The target is the MDMPI C-terminal domain-containing protein from Thermomonosporaceae, possibly just one domain of it.

Target sequence: MDDGRTPELRLAALAAHLSARRLDVGLDSRGLRVRKAQAKGHVEDTISCRVRPEDGGRLWYFTSGGEPIAPADRVTDAAVFVLGHLAGEGR

Starting nanobody, numbered sequentially along the chain: QVQLQESGGGLVQAGGSLRLSCAASGIISSNTVLAWYRQTPGKQRERIAIIIPDDPPEYVDSVKGRFTISRDDAKNTMYLQMNSLIPEDTAVYYCNLKAFSFYRTSEFWGRGTQVTVSS

Structure prediction before any mutation:
Amino acid sequence: MDDGRTPELRLAALAAHLSARRLDVGLDSRGLRVRKAQAKGHVEDTISCRVRPEDGGRLWYFTSGGEPIAPADRVTDAAVFVLGHLAGEGR
Amino acid sequence: QVQLQESGGGLVQAGGSLRLSCAASGIISSNTVLAWYRQTPGKQRERIAIIIPDDPPEYVDSVKGRFTISRDDAKNTMYLQMNSLIPEDTAVYYCNLKAFSFYRTSEFWGRGTQVTVSS
Repeated sequence: MDDGRTPELRLAALAAHLSARRLDVGLDSRGLRVRKAQAKGHVEDTISCRVRPEDGGRLWYFTSGGEPIAPADRVTDAAVFVLGHLAGEGR
Repeated sequence: QVQLQESGGGLVQAGGSLRLSCAASGIISSNTVLAWYRQTPGKQRERIAIIIPDDPPEYVDSVKGRFTISRDDAKNTMYLQMNSLIPEDTAVYYCNLKAFSFYRTSEFWGRGTQVTVSS
């Protein structure tokens, strides 16, 4: 049964998109861990999905620091944001 | 556990068409990423086509407009329609499935099917 509206299923969808873009991803009860290898070490973040009251209670993805990424029904936009986020954080 | 089996490969003349099939032994869910790869001897395996849930298919430039990836979830099968084949398409073709659930990510590969395009 497909329930693409739960936070768990939205994190799985984002994991699929990030994995397709060759990021290392892990899904568990802590959220969606994403890693990108760098010249020295790696950069990573843990993405969560929860209701955003400021946007009418829609589900959103968030960085570990609490920065809003995108509505969870905009999964491709979220993946692009995460790629840029990890690229910028690696400096 | 999912087992993947490719079929439909073979010898074809340049300009011809083939349709590859990849049958899965388990259920392909809505959160499954499906892809076709190919490999020639001495080179790394190359992803040439991919279906991500809720997105249009994506292709590498060398096959865009000629190859079409698709899925039939009722039959647990993915396909690669290959048109306007050229000798450079000669390779072993592999299907690939990545499944994402809340507690697990899994990846499965087929055994491969040979496609040979003669000039």

All structures and binding effects here are model predictions, and experiments might show something different.

The first design makes the swap Phe100Tyr in the binder's CDR3, and predicted binding is reduced. In the template, here the starting nanobody, Phe100 lies against Ala15, Ala16 and Ser19 on a target helix. With tyrosine, the model cannot place the binder reliably. The only addition is a hydroxyl, which suggests that this largely nonpolar spot has no room or no hydrogen-bond partner for it. Phe100 stays.

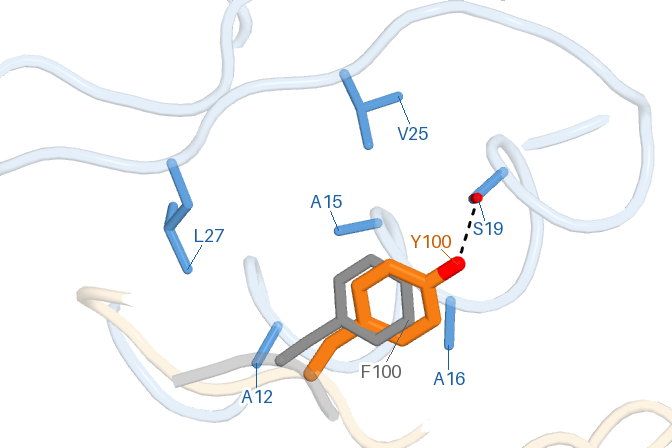
Phe100Tyr near target Ala15, Ala16 and Ser19, with the old side chain gray, the new one orange and target residues blue. In every panel, a dashed line is a polar contact in that particular model; the text counts only contacts that most of the models share.

With Phe102Ile and Tyr103Phe, both in CDR3, predicted binding is essentially unchanged. Phe102 rests against the target's Glu8 and Asp28, while isoleucine keeps Glu8 and trades Asp28 for the hydrophobic Leu9. Tyr103 only grazes target Leu27 and Ser29, and its replacement makes no lasting contact. Position 102 apparently does not need a ring. Neither swap is kept.

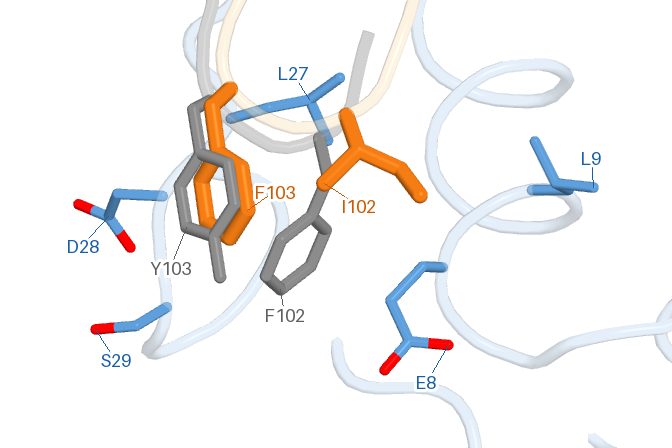
Phe102Ile and Tyr103Phe beside target Glu8, Leu9, Leu27, Asp28 and Ser29.

Pairing Asp55Ser in CDR2 with Phe100Tyr reduces predicted binding. The template's Asp55 hydrogen-bonds to target Thr76, and its Phe100 covers the helix around Ala16, but the variant has no dependable binding pose. Because Tyr100 has this effect alone, the design says little about Ser55 except that it offers no rescue.

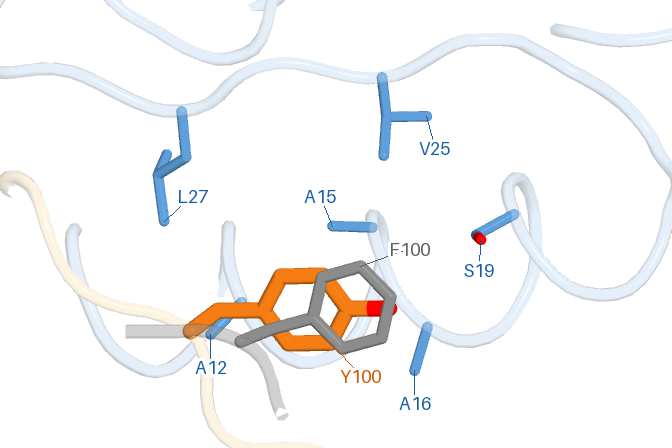
Phe100Tyr with target Ala15, Ala16, Ser19, Val25 and Leu27.

Val33Ile in CDR1, together with Ile50Asp and Asp55Gly in CDR2, also leaves predicted binding reduced. The binder's Val33 and Ile50 sit against target Ala16 and Ala20, respectively, and Asp55 bonds to Thr76. The new complex is too uncertain to read. A charge facing an alanine methyl is plausibly costly, and glycine cannot supply a side-chain hydrogen bond, but the swaps cannot be judged separately. The template stands.

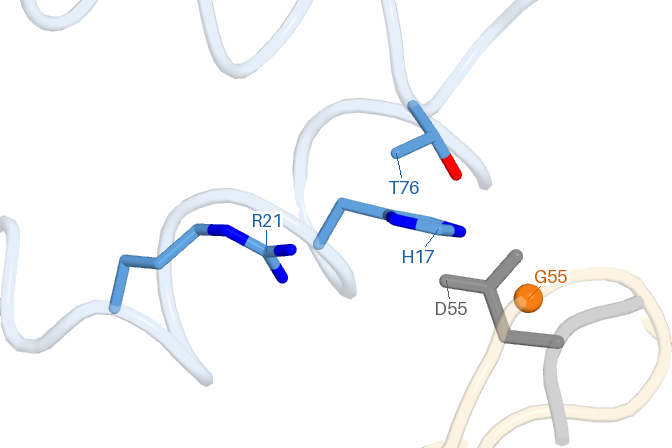
Asp55Gly near target His17, Arg21 and Thr76.

Arg104Asn, in CDR3, leaves predicted binding about where it was. Neither residue holds a steady contact with the target, so the positive charge here seems to contribute little. The swap is not adopted.

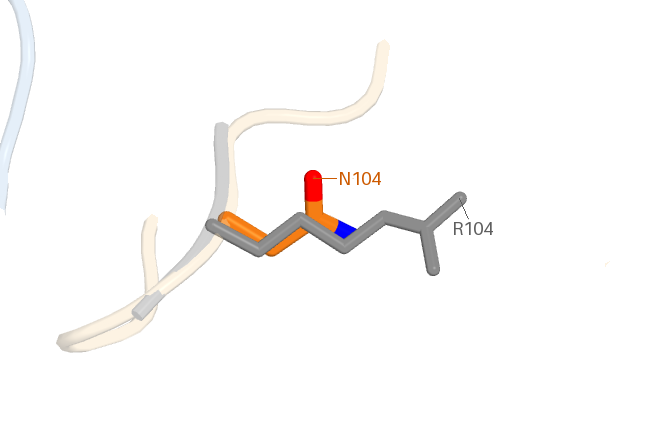
Arg104Asn, with no target residue close enough to be drawn.

For Pro53Leu in CDR2 plus Phe102Trp, predicted binding is again effectively unchanged, although the contacts move. The backbone of Pro53 hydrogen-bonds to target His17, whereas leucine leans on Ala13 and Ala16 instead. Tryptophan retains the contacts with target Glu8 and Asp28 and extends to Leu11 and Ser29. The binder's Asp55 also loses its bond to Thr76. Added packing may be offsetting lost hydrogen bonds, and the template remains as it is.

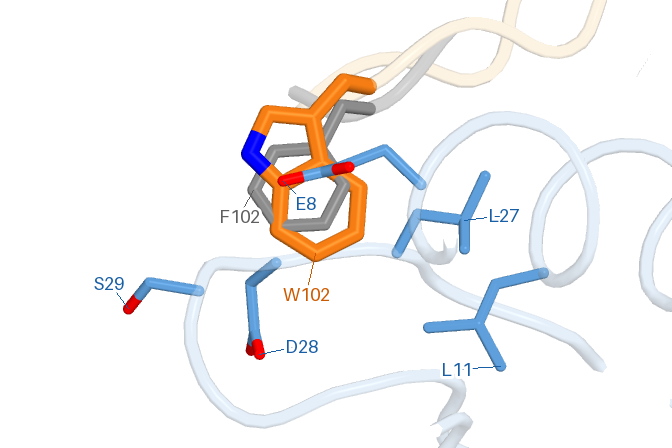
Phe102Trp among target Glu8, Leu11, Leu27, Asp28 and Ser29.

A design combining Ser30Ile in CDR1, Asp54Asn in CDR2 and Phe100Arg has reduced predicted binding. Ser30 and Asp54 have no stable target contacts to lose, while Phe100 lies on the target's Ala15 and Ala16. No reliable pose emerges. The likeliest cause is a charged, flexible arginine on that nonpolar surface, though the other swaps could contribute. None is retained.

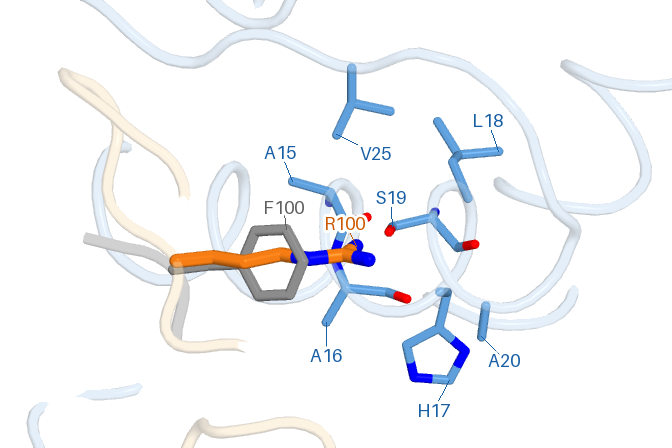
Phe100Arg, laid onto the template's pose, near target Ala15, Ala16, Ser19 and Ala20.

The CDR3 swaps Phe100Asn, Tyr103Met and Arg104His together reduce predicted binding. Of the original residues, only Phe100 is firmly engaged, since Tyr103 just brushes the target and Arg104 has no steady partner. The model finds no convincing placement for the variant. A small polar amide would be a poor substitute for a ring covering alanines, which makes Asn100 the main suspect. The design is set aside.

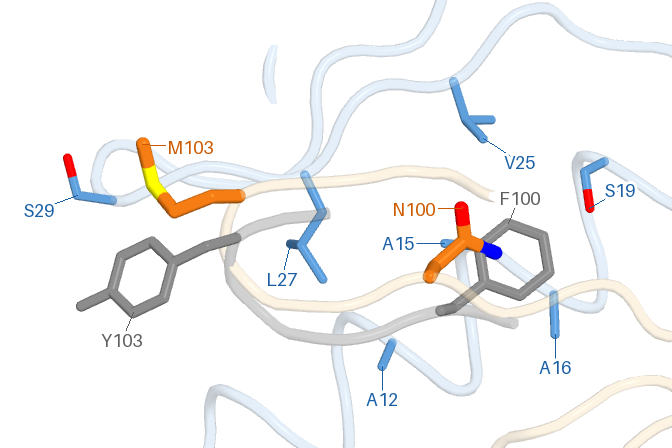
Phe100Asn and Tyr103Met with target Ala15, Ala16, Ser19, Leu27 and Ser29.

When the swaps are Tyr103Ile and Arg104Lys, predicted binding shows no real change. Isoleucine gives up the tyrosine's faint contact with target Leu27 and Ser29, and lysine is as unengaged as arginine. In this template both positions appear tolerant, which supports suspecting position 100 in the previous design. Neither swap carries forward.

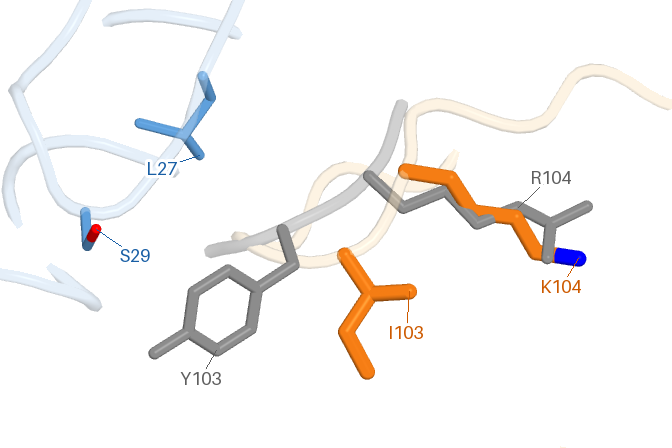
Tyr103Ile and Arg104Lys near target Leu27 and Ser29.

Phe100Met with Tyr103Phe gives reduced predicted binding. The template's ring contacts with target Ala15, Ala16 and Ser19 give way to an uncertain pose. Phe103 was tolerated alongside Ile102, so methionine is the more probable cause. It is hydrophobic, but it lacks the flat, rigid shape that this site may need. The template keeps both aromatic residues.

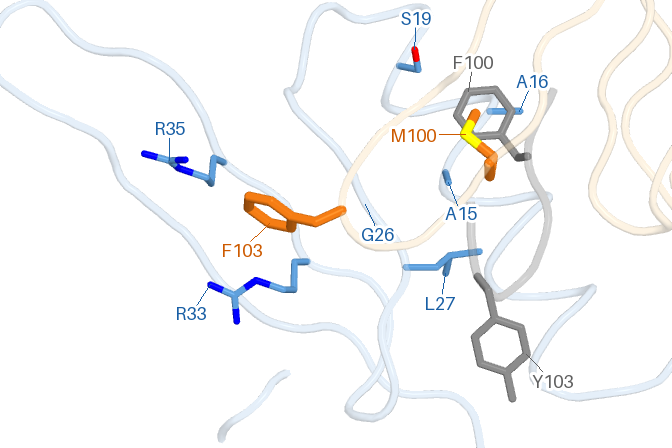
Phe100Met and Tyr103Phe with target Ala15, Ala16, Ser19, Gly26 and Leu27.

Combining Val33Tyr with Phe102Val reduces predicted binding. Val33 ordinarily meets target Ala16 and Phe102 meets Glu8 and Asp28, but the altered binder cannot be positioned with confidence. Tyrosine may be too bulky so close to the helix, while valine resembles the isoleucine already tolerated at 102. That points tentatively to position 33. Both swaps are dropped.

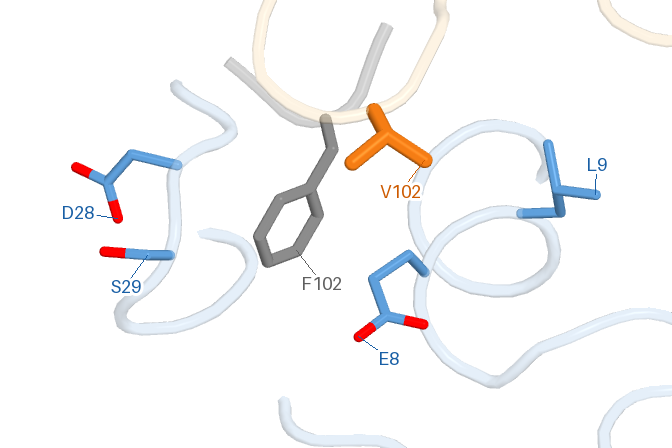
Phe102Val near target Glu8, Leu9, Asp28 and Ser29.

The single CDR1 swap Ser30Glu improves predicted binding. Neither serine nor glutamate makes a steady target contact, although the binder's Phe100 now also reaches target Ala12. The swap may shift the fit a little, but the contacts do not really explain the gain. This design becomes the template.

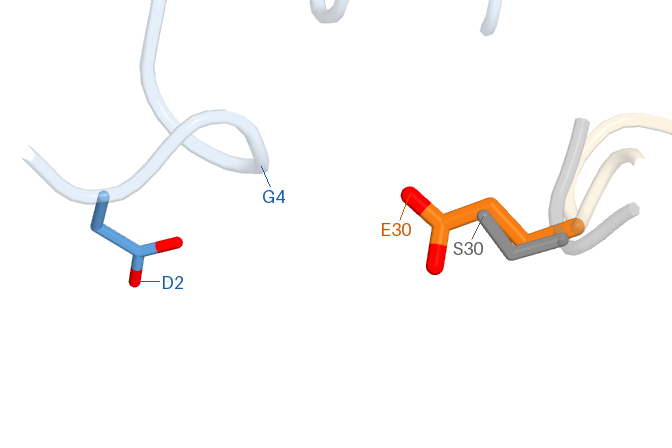
Ser30Glu near target Asp2 and Gly4.

With Asp55Asn and Glu58Asp in CDR2, predicted binding is reduced. In the new template, Asp55 forms a salt bridge with target Arg21 as well as its hydrogen bond to Thr76. Glu58, which bridged to Arg21 in the starting design, now only skims it. The variant yields no trustworthy pose. Neutralizing one acid and shortening the other probably leaves Arg21 without a good partner, so both original residues stay.

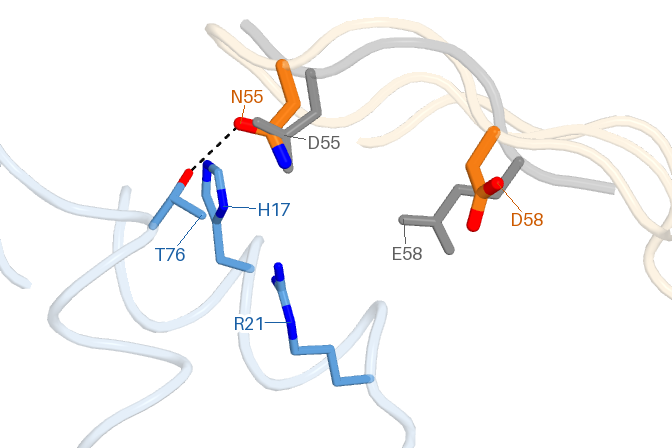
Asp55Asn and Glu58Asp beside target His17, Arg21 and Thr76.

Pro53Arg alone reduces predicted binding. The backbone hydrogen bond to target His17 disappears, and arginine makes only glancing contact there. The binder's Asp55 picks up a hydrogen bond and packing with His17, evidently without making up the difference. Leucine at 53 also lost the backbone bond but found alanines to lie against, a compensation that arginine seems to lack. Proline is retained.

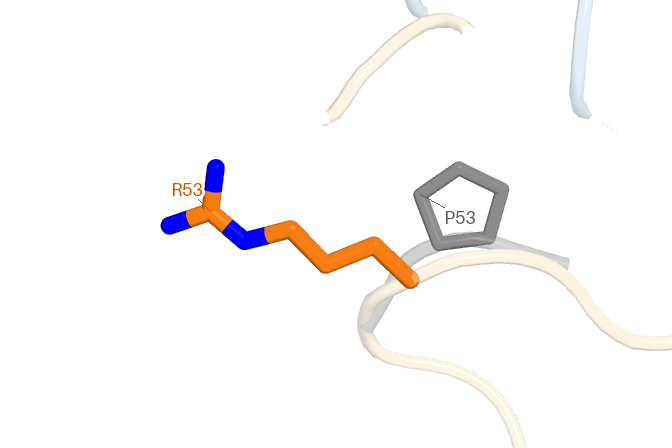
Pro53Arg, shown without any target residue because none is near enough.

Asn31Phe in CDR1, made with Phe102Val and Tyr103Phe, results in reduced predicted binding. In this template, Asn31 sits against target Ala13, Phe102 against Glu8, and Tyr103 against Asp28 and Ser29. The swaps leave the pose unresolved. A large ring at 31 could crowd the helix, though the CDR3 swaps are not cleared of blame. None is kept.

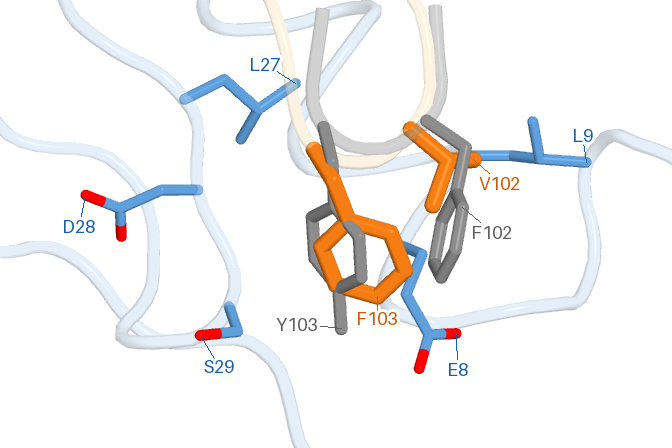
Tyr103Phe and Phe102Val with target Glu8, Leu9, Leu27, Asp28 and Ser29.

Ile52Phe in CDR2, Phe102Asp and Tyr103Phe together reduce predicted binding sharply. Ile52 normally fits against target His17 and Ala20, and the two CDR3 rings lie by Glu8, Asp28 and Ser29. No credible pose remains. Aspartate at 102 would bring a negative charge close to two target acids, and phenylalanine may overfill the space at 52. Either or both could account for the loss, and the template stands.

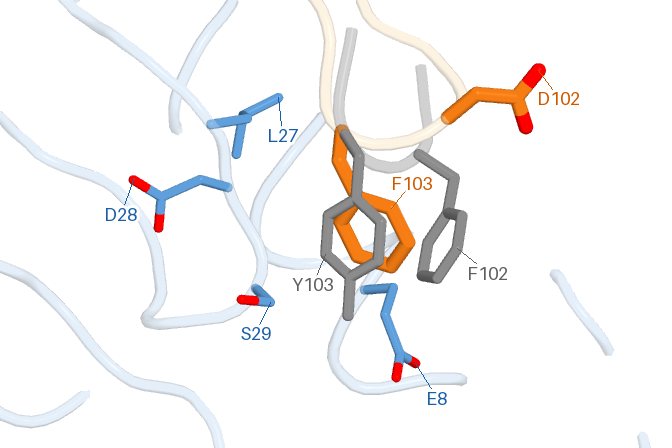
Tyr103Phe and Phe102Asp, laid onto the template's pose, near target Glu8, Leu27, Asp28 and Ser29.

For the neighboring CDR3 swaps Phe100Leu and Ser101Asp, predicted binding is greatly reduced. Phe100 spans target Ala12, Ala15, Ala16 and Ser19, and Ser101 lightly touches Ala12 and Leu27. The model cannot settle on a complex for the variant. Leucine presumably covers the helix less well than the ring does, while aspartate would put a charge beside nonpolar residues. The pair is discarded.

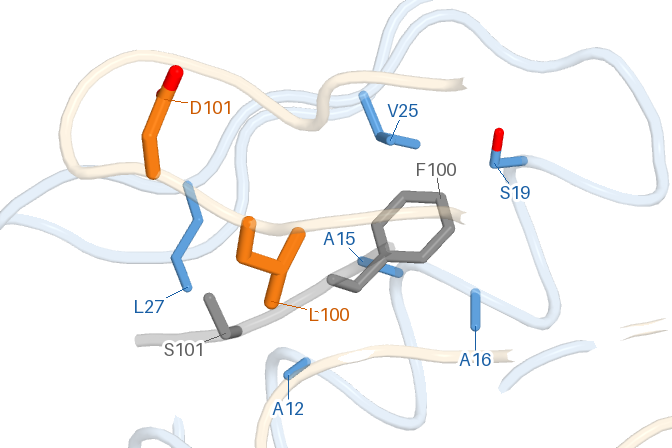
Phe100Leu and Ser101Asp among target Ala12, Ala15, Ala16, Ser19 and Leu27.

Val33Thr, joined by Tyr103Phe and Thr105Ile in CDR3, improves predicted binding by a wide margin. Threonine, close to valine in size, keeps the contact with target Ala16, and Phe103 keeps those with Asp28 and Ser29. The clearest local change is at 105, where threonine only grazes target Leu27 but isoleucine lies along the strand formed by Val25, Gly26 and Leu27.

Elsewhere, the binder's Glu30 gains a salt bridge to target Arg5, Asn31 a hydrogen bond to the Leu9 backbone, and Asp55 a hydrogen bond to His17. Better hydrophobic coverage of the strand may seat the whole binder more snugly, but no design tests Ile105 alone, so the credit is shared. All three swaps enter the template.

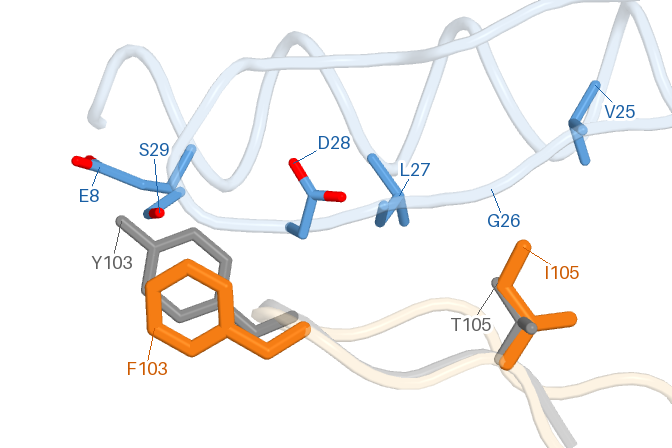
Tyr103Phe and Thr105Ile with target Glu8, Val25, Gly26, Leu27, Asp28 and Ser29.

With Ile52Val and Phe102Val, predicted binding is improved. Val52 stays against target His17 but no longer reaches Ala20. Val102 keeps the contact with target Glu8 and adds Leu9, as isoleucine did, and the binder's Phe103 now touches Glu8 too. The smaller side chains may let the loops settle closer, though their effects are not separated. Val102 also appeared in two designs with reduced predicted binding, so those losses probably reflect the accompanying swaps or the earlier templates. Both swaps are kept.

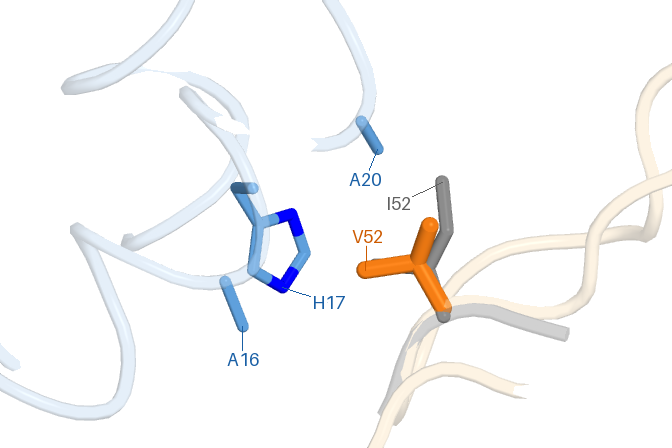
Ile52Val next to target Ala16, His17 and Ala20.

That design is the best overall, with a confidently modelled interface and predicted binding far better than at the start. It carries Ser30Glu, Val33Thr, Ile52Val, Phe102Val, Tyr103Phe and Thr105Ile.

Final sequence: QVQLQESGGGLVQAGGSLRLSCAASGIISENTTLAWYRQTPGKQRERIAIIVPDDPPEYVDSVKGRFTISRDDAKNTMYLQMNSLIPEDTAVYYCNLKAFSVFRISEFWGRGTQVTVSS

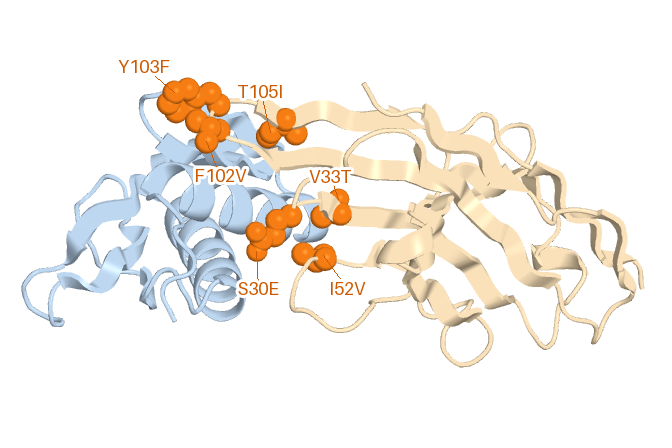
The whole final complex, with the target pale blue, the binder pale orange and the side chains that differ from the start as orange spheres.

The predictions favor a binder that covers the target's alanine-rich helix face and the neighboring strand with well-fitted, mostly nonpolar side chains. At the center is the binder's Phe100, over target Ala12, Ala15, Ala16 and Ser19. Every design replacing it has reduced predicted binding, although only tyrosine is tested alone. Around it, the models favor compact residues, with Thr33 on target Ala16, Ile50 on Ala20 and Val52 on His17. Along the strand and its adjoining loop they favor Ile105 over Val25 to Leu27, and Phe103 by Asp28 and Ser29. Position 102 accepts hydrophobic residues of several sizes, with valine against target Glu8 and Leu9 in the best design.

Polar contacts surround this core. The predictions favor an acid at binder position 30, eventually paired with target Arg5, and keeping Asp55 for His17 and Thr76, with Glu58 left in place. The best design also holds hydrogen bonds from Asn31 to the target's Leu9 backbone, from the Pro53 backbone to His17, from Lys98 to Ser19, and from framework Arg47 to the Ala20 backbone. Arg47 lies near the like-charged target Arg22, a possible liability that remains untested, while binder position 104 seems to matter little.

Arginine at binder position 53 is disfavored on its own. On the weaker evidence of combined swaps, the predictions also argue against large rings at 31, 33 and 52, and against acids at 50, 101 and 102, where they would face nonpolar surface or the target's own negative charges.